# Design review: a nanobody against a copper-binding protein

Target, a copper-binding protein from Pseudomonadota (possibly one domain of it): MGKPAAGQTVHMANGKVTTVDTGTNVVTLAHEPVKSLNWPVMTMGFQVKDKMLLDKLIVGKTVDFEFTQAAKGYVITNE

Starting nanobody, numbered sequentially along the chain: QVQLQESGGGLVQAGGSLRLSCAASGNISSLDNSGWYRQAPGKEREFVAAIDSKGTTIYADSVKGRFTISRDNAKNTVYLQMNSLKPEDTAVYYCASGYGWYWGQGTQVTVSS

Predicted structure:
């Protein structure tokens, strides 16, 4: 559960959950810089495909999480 | 429901300028937390610039001072003015909006040396 596919680059991040949309399974996080992608501090939306992961992402909670690039957008793979 | 379409890409010499446009269509355009990302061959997609609904901008360090993001709410369009282009700016540029929920198809920018 939550493991990336072989050959995918995994990015690591830390951020505060700002919204959770259970209708679209999109979580927004106000995150610290993501050095592997040269992202600054910003708020970004992530798809969460795993229901168990989605349930752990609670508005106001700061989490360490892993994500990968999708064809469109980004997907959280672990928390 | 919302579609984003980039335009304005092309071939340009180093030191030149291009302006990219991102027009939204569909029922409701979400321009909040809109931005530009780019992906060069063999690399992951990287952040370029973002603008929120209040007009606050952020830029990747690699483009600060050269690129300017702006928006025209009446036209539901976000722009990226790219000046002083370098070969390392060569990439497919993608528009994203709605905190990265909506993505366009991309427009190629090629900067020749």
């Amino acid at each position: 559960m939550g493991k990336p596919a072989a050959g995918q680059t995994v990015h690591m991040a830390n951020g505060k959950v700002t919204t959770v949309d259970t209708g679209t399974n999109v979580v927004t996080l106000a995150h610290e810089p993501v050095k592997s992608l040269n992202w600054p501090v910003m708020t970004m939306g992530f798809q969460v495909k795993d229901k168990m992961l989605l349930d752990k992402l609670i508005v106001g909670k700061t989490v360490d999480f892993e994500f990968t690039q999708a064809a469109k957008g980004y997907v959280i793979t672990n928390e | 429901q919302v579609q984003l379409q980039e335009s304005g890409g092309g071939l340009v010499q180093a030191g030149g300028s291009l302006r990219l446009s991102c027009a939204a269509s569909g029922n409701i355009s979400s321009l909040d937390n809109s931005g530009w990302y780019r992906q060069a061959p063999g690399k992951e997609r990287e952040f370029v610039a973002a603008i929120d609904s209040k007009g606050t901008t952020i830029y990747a360090d690699s483009v600060k001072g050269r690129f300017t993001i702006s928006r025209d709410n009446a036209k539901n369009t976000v722009y990226l003015q790219m000046n002083s282009l370098k070969p390392e700016d060569t990439a497919v540029y993608y528009c994203a909006s709605g905190y990265g929920w909506y993505w366009g198809q991309g427009t190629q920018v090629t900067v020749s040396s």

Every structure and binding outcome here was predicted, and none was measured.

## 1. Positions 99 and 100

Changing tyrosine 99 to lysine and glycine 100 to phenylalanine in the binder's CDR3 was predicted to impair binding. Tyr99 had rested against target Thr28 and Thr43 and shared a backbone hydrogen bond with Gly45, while Gly100 grazed target Met44 and Gly73. The mutant could not be placed reliably, leaving the loss unexplained, and the starting sequence remained the working design.

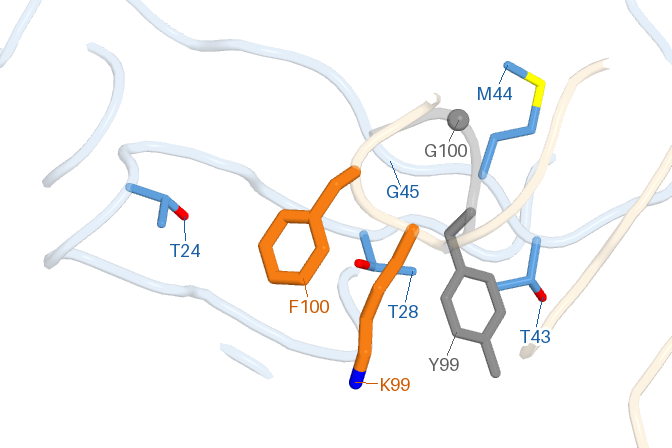
Tyrosine 99 to lysine and glycine 100 to phenylalanine, with old side chains gray, new ones orange and target residues, including Thr43 and Met44, blue. Here and below, any dashes link polar atoms that lie close in one sampled model; the description keeps to bonds found in a majority of the models.

## 2. Position 101

The CDR3 replacement of tryptophan 101 to valine was expected to enhance affinity and entered the working design. Tryptophan had covered target Thr24 and Val26, whereas valine only brushed Val26. Binder Arg45 gained a hydrogen bond to the target's Ala70 backbone, and Tyr99 left target Thr28. A smaller side chain may have let the nanobody settle more comfortably.

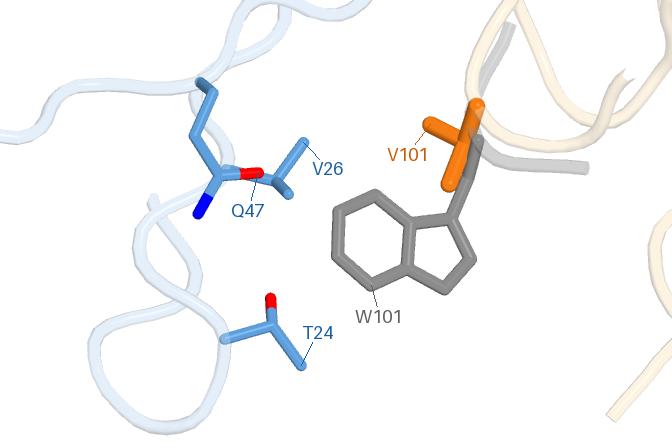
Tryptophan 101 to valine, beside target Thr24, Val26 and Gln47.

## 3. Position 58

Isoleucine 58 to valine, in CDR2, was predicted to be tolerated but brought no clear gain and was not kept. Both side chains lay against target Pro40, suggesting that isoleucine's extra carbon added little.

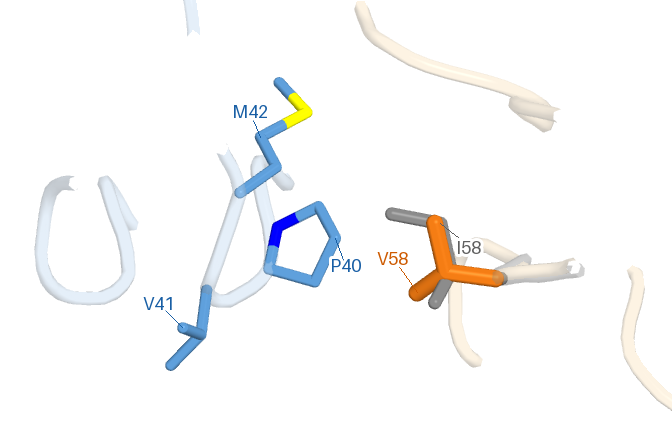
Isoleucine 58 to valine, near target Pro40, Val41 and Met42.

## 4. Positions 33 and 100

The mutant combining asparagine 33 to histidine in CDR1 with glycine 100 to tyrosine underperformed in silico and was dropped. Either residue at 33 scarcely reached target Thr43. Tyr100 pressed against target Met42 and Met44, but framework Tyr37 and Glu44 lost their packing on target Met44 and Thr9, respectively. The new ring may have competed with Tyr37.

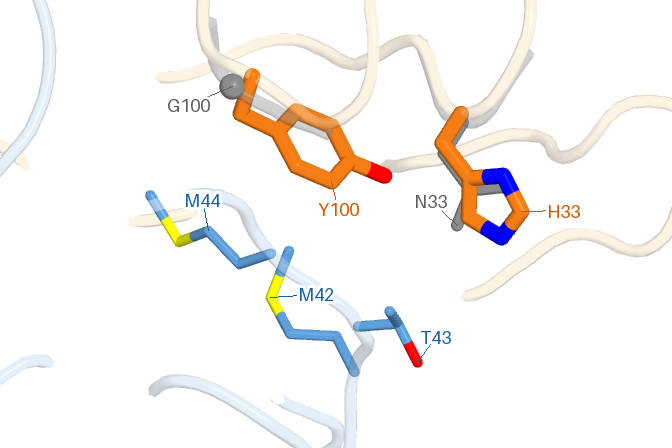
Asparagine 33 to histidine and glycine 100 to tyrosine, with target Met42, Thr43 and Met44.

## 5. Position 100

Glycine 100 to isoleucine gave a much poorer predicted binder. Isoleucine took over from binder Tyr37 on target Met44. Binder Glu44 stopped packing against target Thr9, and binder Arg45 lost its hydrogen bond to target Tyr74. The branched side chain apparently disturbed the framework's fit, and glycine stayed.

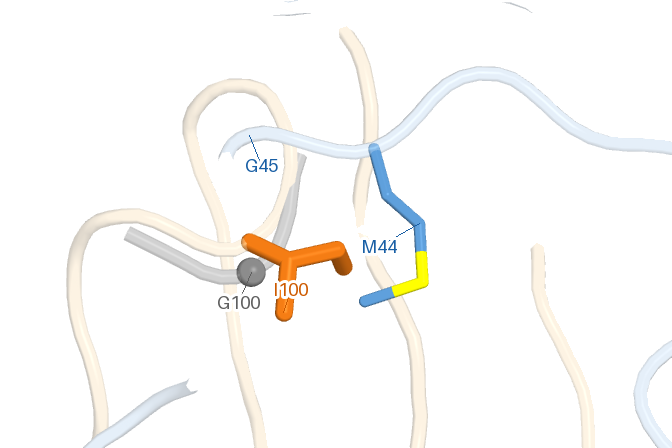
Glycine 100 to isoleucine, beside target Met44 and Gly45.

## 6. Position 99

Changing tyrosine 99 to isoleucine was expected to reduce affinity, so tyrosine was retained. Isoleucine preserved the packing on target Thr43 and Met44 and the backbone bond to Gly45, and added packing against Thr28 and Gly45. These broader contacts did not explain the decline.

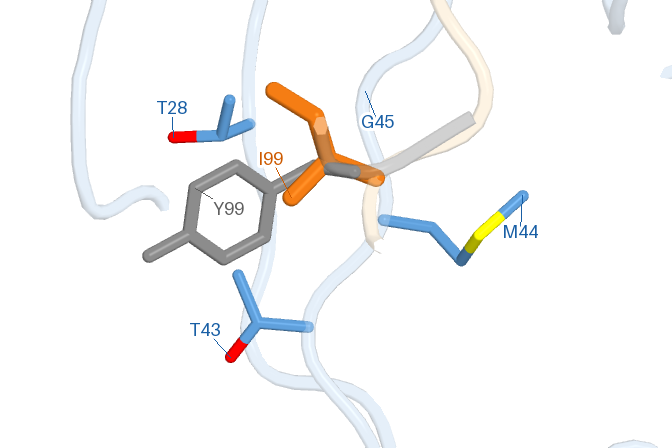
Tyrosine 99 to isoleucine, among target Thr28, Thr43, Met44 and Gly45.

## 7. Positions 99 and 101

Pairing tyrosine 99 to isoleucine with valine 101 to phenylalanine was predicted to be severely damaging, and neither was kept. Ile99 behaved as before, Phe101 lay against target Val26, and binder Arg45 lost its hydrogen bond to target Tyr74. The decline exceeded that for Ile99 alone, again suggesting that a large ring fitted poorly at 101.

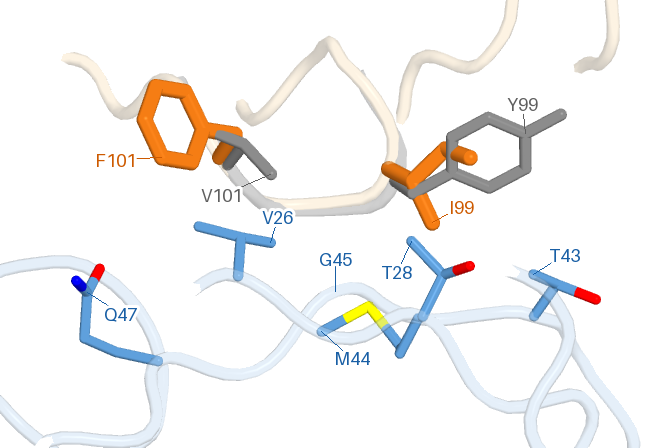
Tyrosine 99 to isoleucine and valine 101 to phenylalanine, near target Val26, Thr28 and Thr43.

## 8. Positions 53 and 100

Serine 53 to glutamate in CDR2, together with glycine 100 to phenylalanine, underperformed the working design in silico. Neither residue at 53 made a lasting target contact. Phe100 reached target Met42 and Met44, while binder Tyr37 traded target Met44 for Trp39. New hydrogen bonds from binder Asn33 and Glu44 apparently did not compensate, and the pair was discarded.

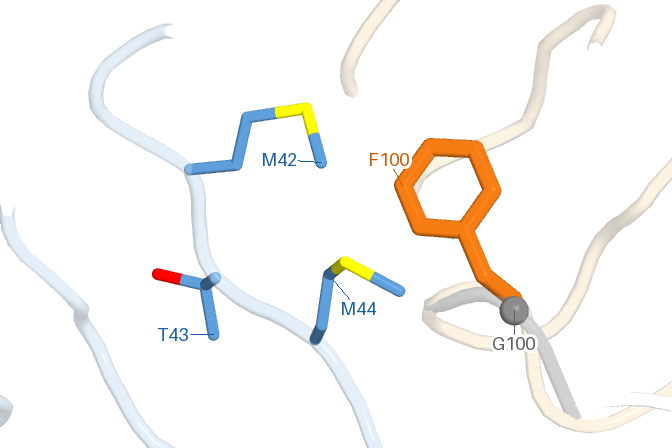
Glycine 100 to phenylalanine, with target Met42, Thr43 and Met44.

## 9. Position 100

On its own, glycine 100 to tyrosine was predicted to impair binding greatly and was not adopted. The ring again met target Met42 and Met44, binder Tyr37 switched to target Trp39, and binder Glu44 gained a hydrogen bond to target Thr9. An aromatic ring may have been too bulky here despite the added contacts.

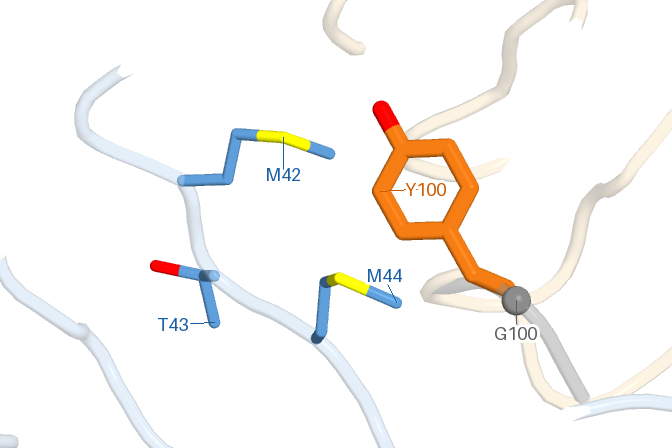
Glycine 100 to tyrosine, beside target Met42, Thr43 and Met44.

## 10. Positions 100 and 101

Glycine 100 to valine with valine 101 to threonine was expected to reduce affinity sharply, leaving the working design unchanged. Val100 touched target Met44 and Tyr74, while binder Trp103 lost its packing on that tyrosine. The more polar Thr101 gave up the light contact with target Val26. Either replacement could have been responsible.

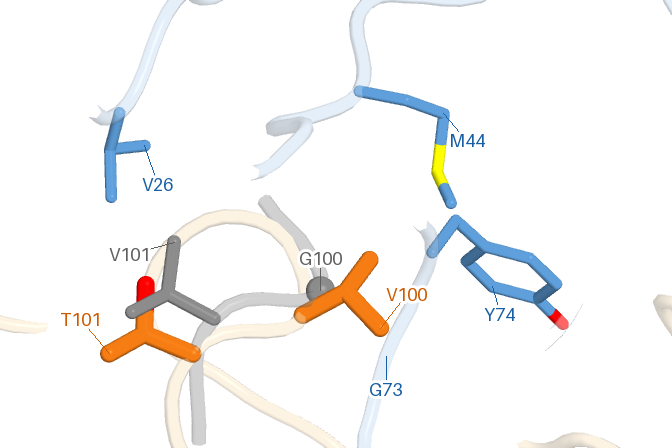
Glycine 100 to valine and valine 101 to threonine, near target Val26, Met44 and Tyr74.

## 11. Position 100

The glycine 100 to proline mutant was a far poorer predicted binder and was set aside. Proline sat against target Met44 with no contact changes elsewhere. Its ring may have constrained the backbone beside the hydrogen bond between binder Tyr99 and target Gly45.

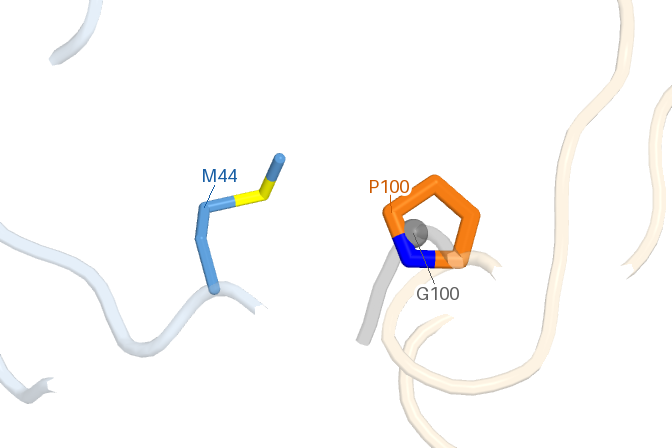
Glycine 100 to proline, next to target Met44.

## 12. Positions 99 and 100

Tyrosine 99 to aspartate plus glycine 100 to methionine outperformed in silico and became the working design. Asp99 shed tyrosine's packing but kept the backbone bond to target Gly45. Met100 settled on target Met44, and binder Tyr37 moved to target Trp39. Binder Asn33 gained a hydrogen bond to the target's Thr43 backbone, and Val101 closed on target Val26. Flexible, unbranched methionine may have fitted where stiffer residues had not, although neither replacement was tested alone.

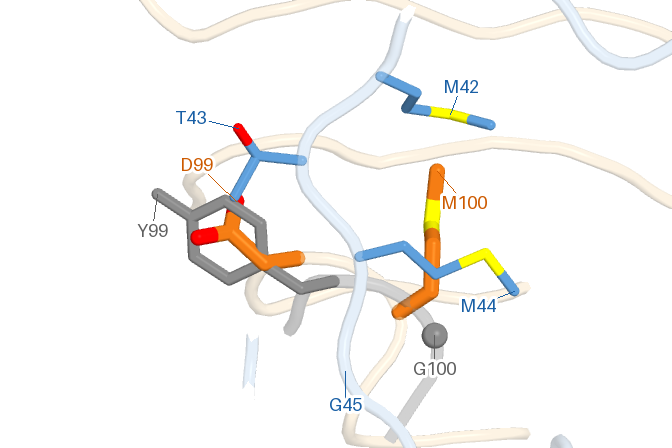
Tyrosine 99 to aspartate and glycine 100 to methionine, along target Met42 through Gly45.

## 13. Position 101

Valine 101 to phenylalanine was predicted to be highly damaging to the new working design, so valine stayed. Both residues contacted target Val26, and nothing changed elsewhere to explain the loss. The result nevertheless matched the earlier preference for valine over aromatic residues here.

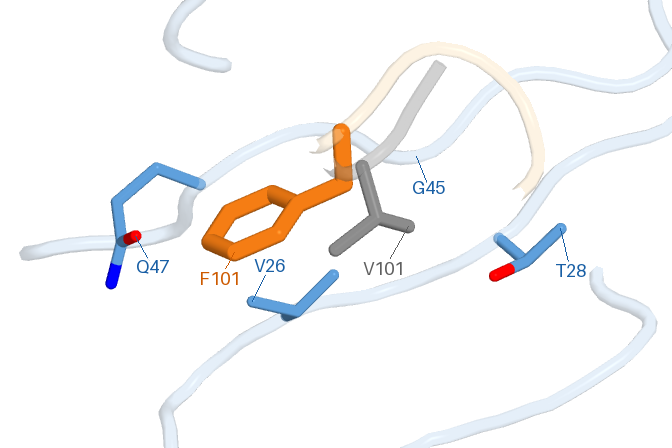
Valine 101 to phenylalanine, near target Val26, Thr28 and Gln47.

## 14. Position 100

Changing methionine 100 to glutamate was expected to reduce affinity greatly and was not carried forward. Glutamate still reached target Met44, but binder Asn33 lost its bond to target Thr43, and Tyr37 left target Trp39. Burying a charge against a hydrophobic side chain, next to binder Asp99, was probably costly.

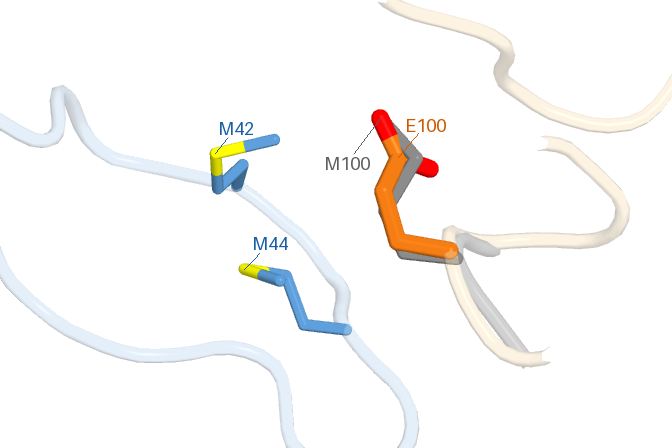
Methionine 100 to glutamate, with target Met42 and Met44.

## 15. Position 100

Methionine 100 to asparagine yielded a poorer predicted binder, and methionine remained. Asparagine kept contact with target Met44, which binder Tyr37 also regained. It hydrogen-bonded to the target's Thr43 backbone, but binder Asn33 lost its own bond there. A short polar side chain seemed to suit this hydrophobic patch less well.

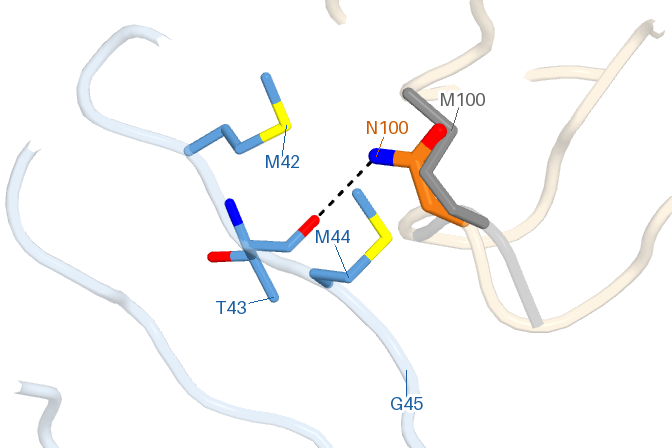
Methionine 100 to asparagine, along target Met42 through Gly45.

## 16. Position 50

Alanine 50 to valine, in CDR2, was predicted to improve binding and was kept. Both residues only skimmed target Met42, so the contacts offered no clear explanation. Valine may have filled space better or steadied neighbouring binder residues.

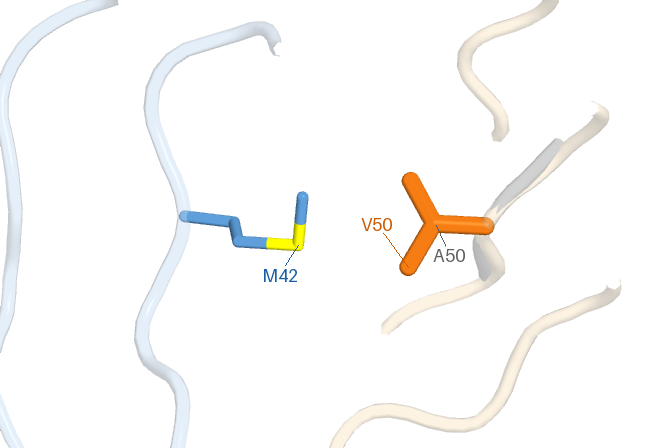
Alanine 50 to valine, near target Met42.

## The resulting design

The best design carried Val50, Asp99, Met100 and Val101. It was a far better predicted binder than the starting nanobody, with a confidently modelled interface.

Final sequence: QVQLQESGGGLVQAGGSLRLSCAASGNISSLDNSGWYRQAPGKEREFVAVIDSKGTTIYADSVKGRFTISRDNAKNTVYLQMNSLKPEDTAVYYCASGDMVYWGQGTQVTVSS

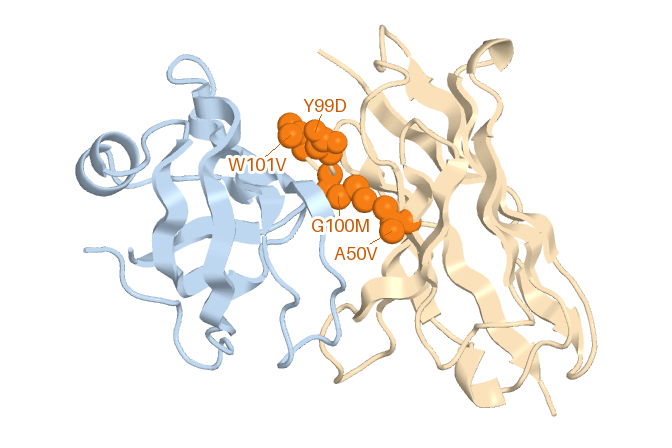
The final complex, with the target pale blue, the binder pale orange and changed side chains as orange spheres.

## What the predictions favored

Much of the modelled interface rested on framework residues that were never varied. Binder Tyr37 and Phe47 together covered the target's hydrophobic Trp39, Pro40 and Met42, while Trp103 lay across target Lys72 to Tyr74. Binder Gln39, Glu44 and Arg45 supplied hydrogen bonds to target His11 and the stretch from Gln69 to Tyr74.

In CDR3, the predictions favored aspartate at 99, backbone-bonded to target Gly45, paired with flexible, hydrophobic methionine at 100 against target Met44. Compact valine was preferred at 101 against target Val26. In CDR2, valine was advantageous at 50, and position 58 accepted isoleucine or valine.

The predictions argued against isoleucine at 99 and aromatic residues at 101. At 100, they disfavored aromatic, beta-branched and proline residues, all tested without Asp99, as well as glutamate or asparagine in place of methionine. Extra contacts alone were a poor guide to predicted binding.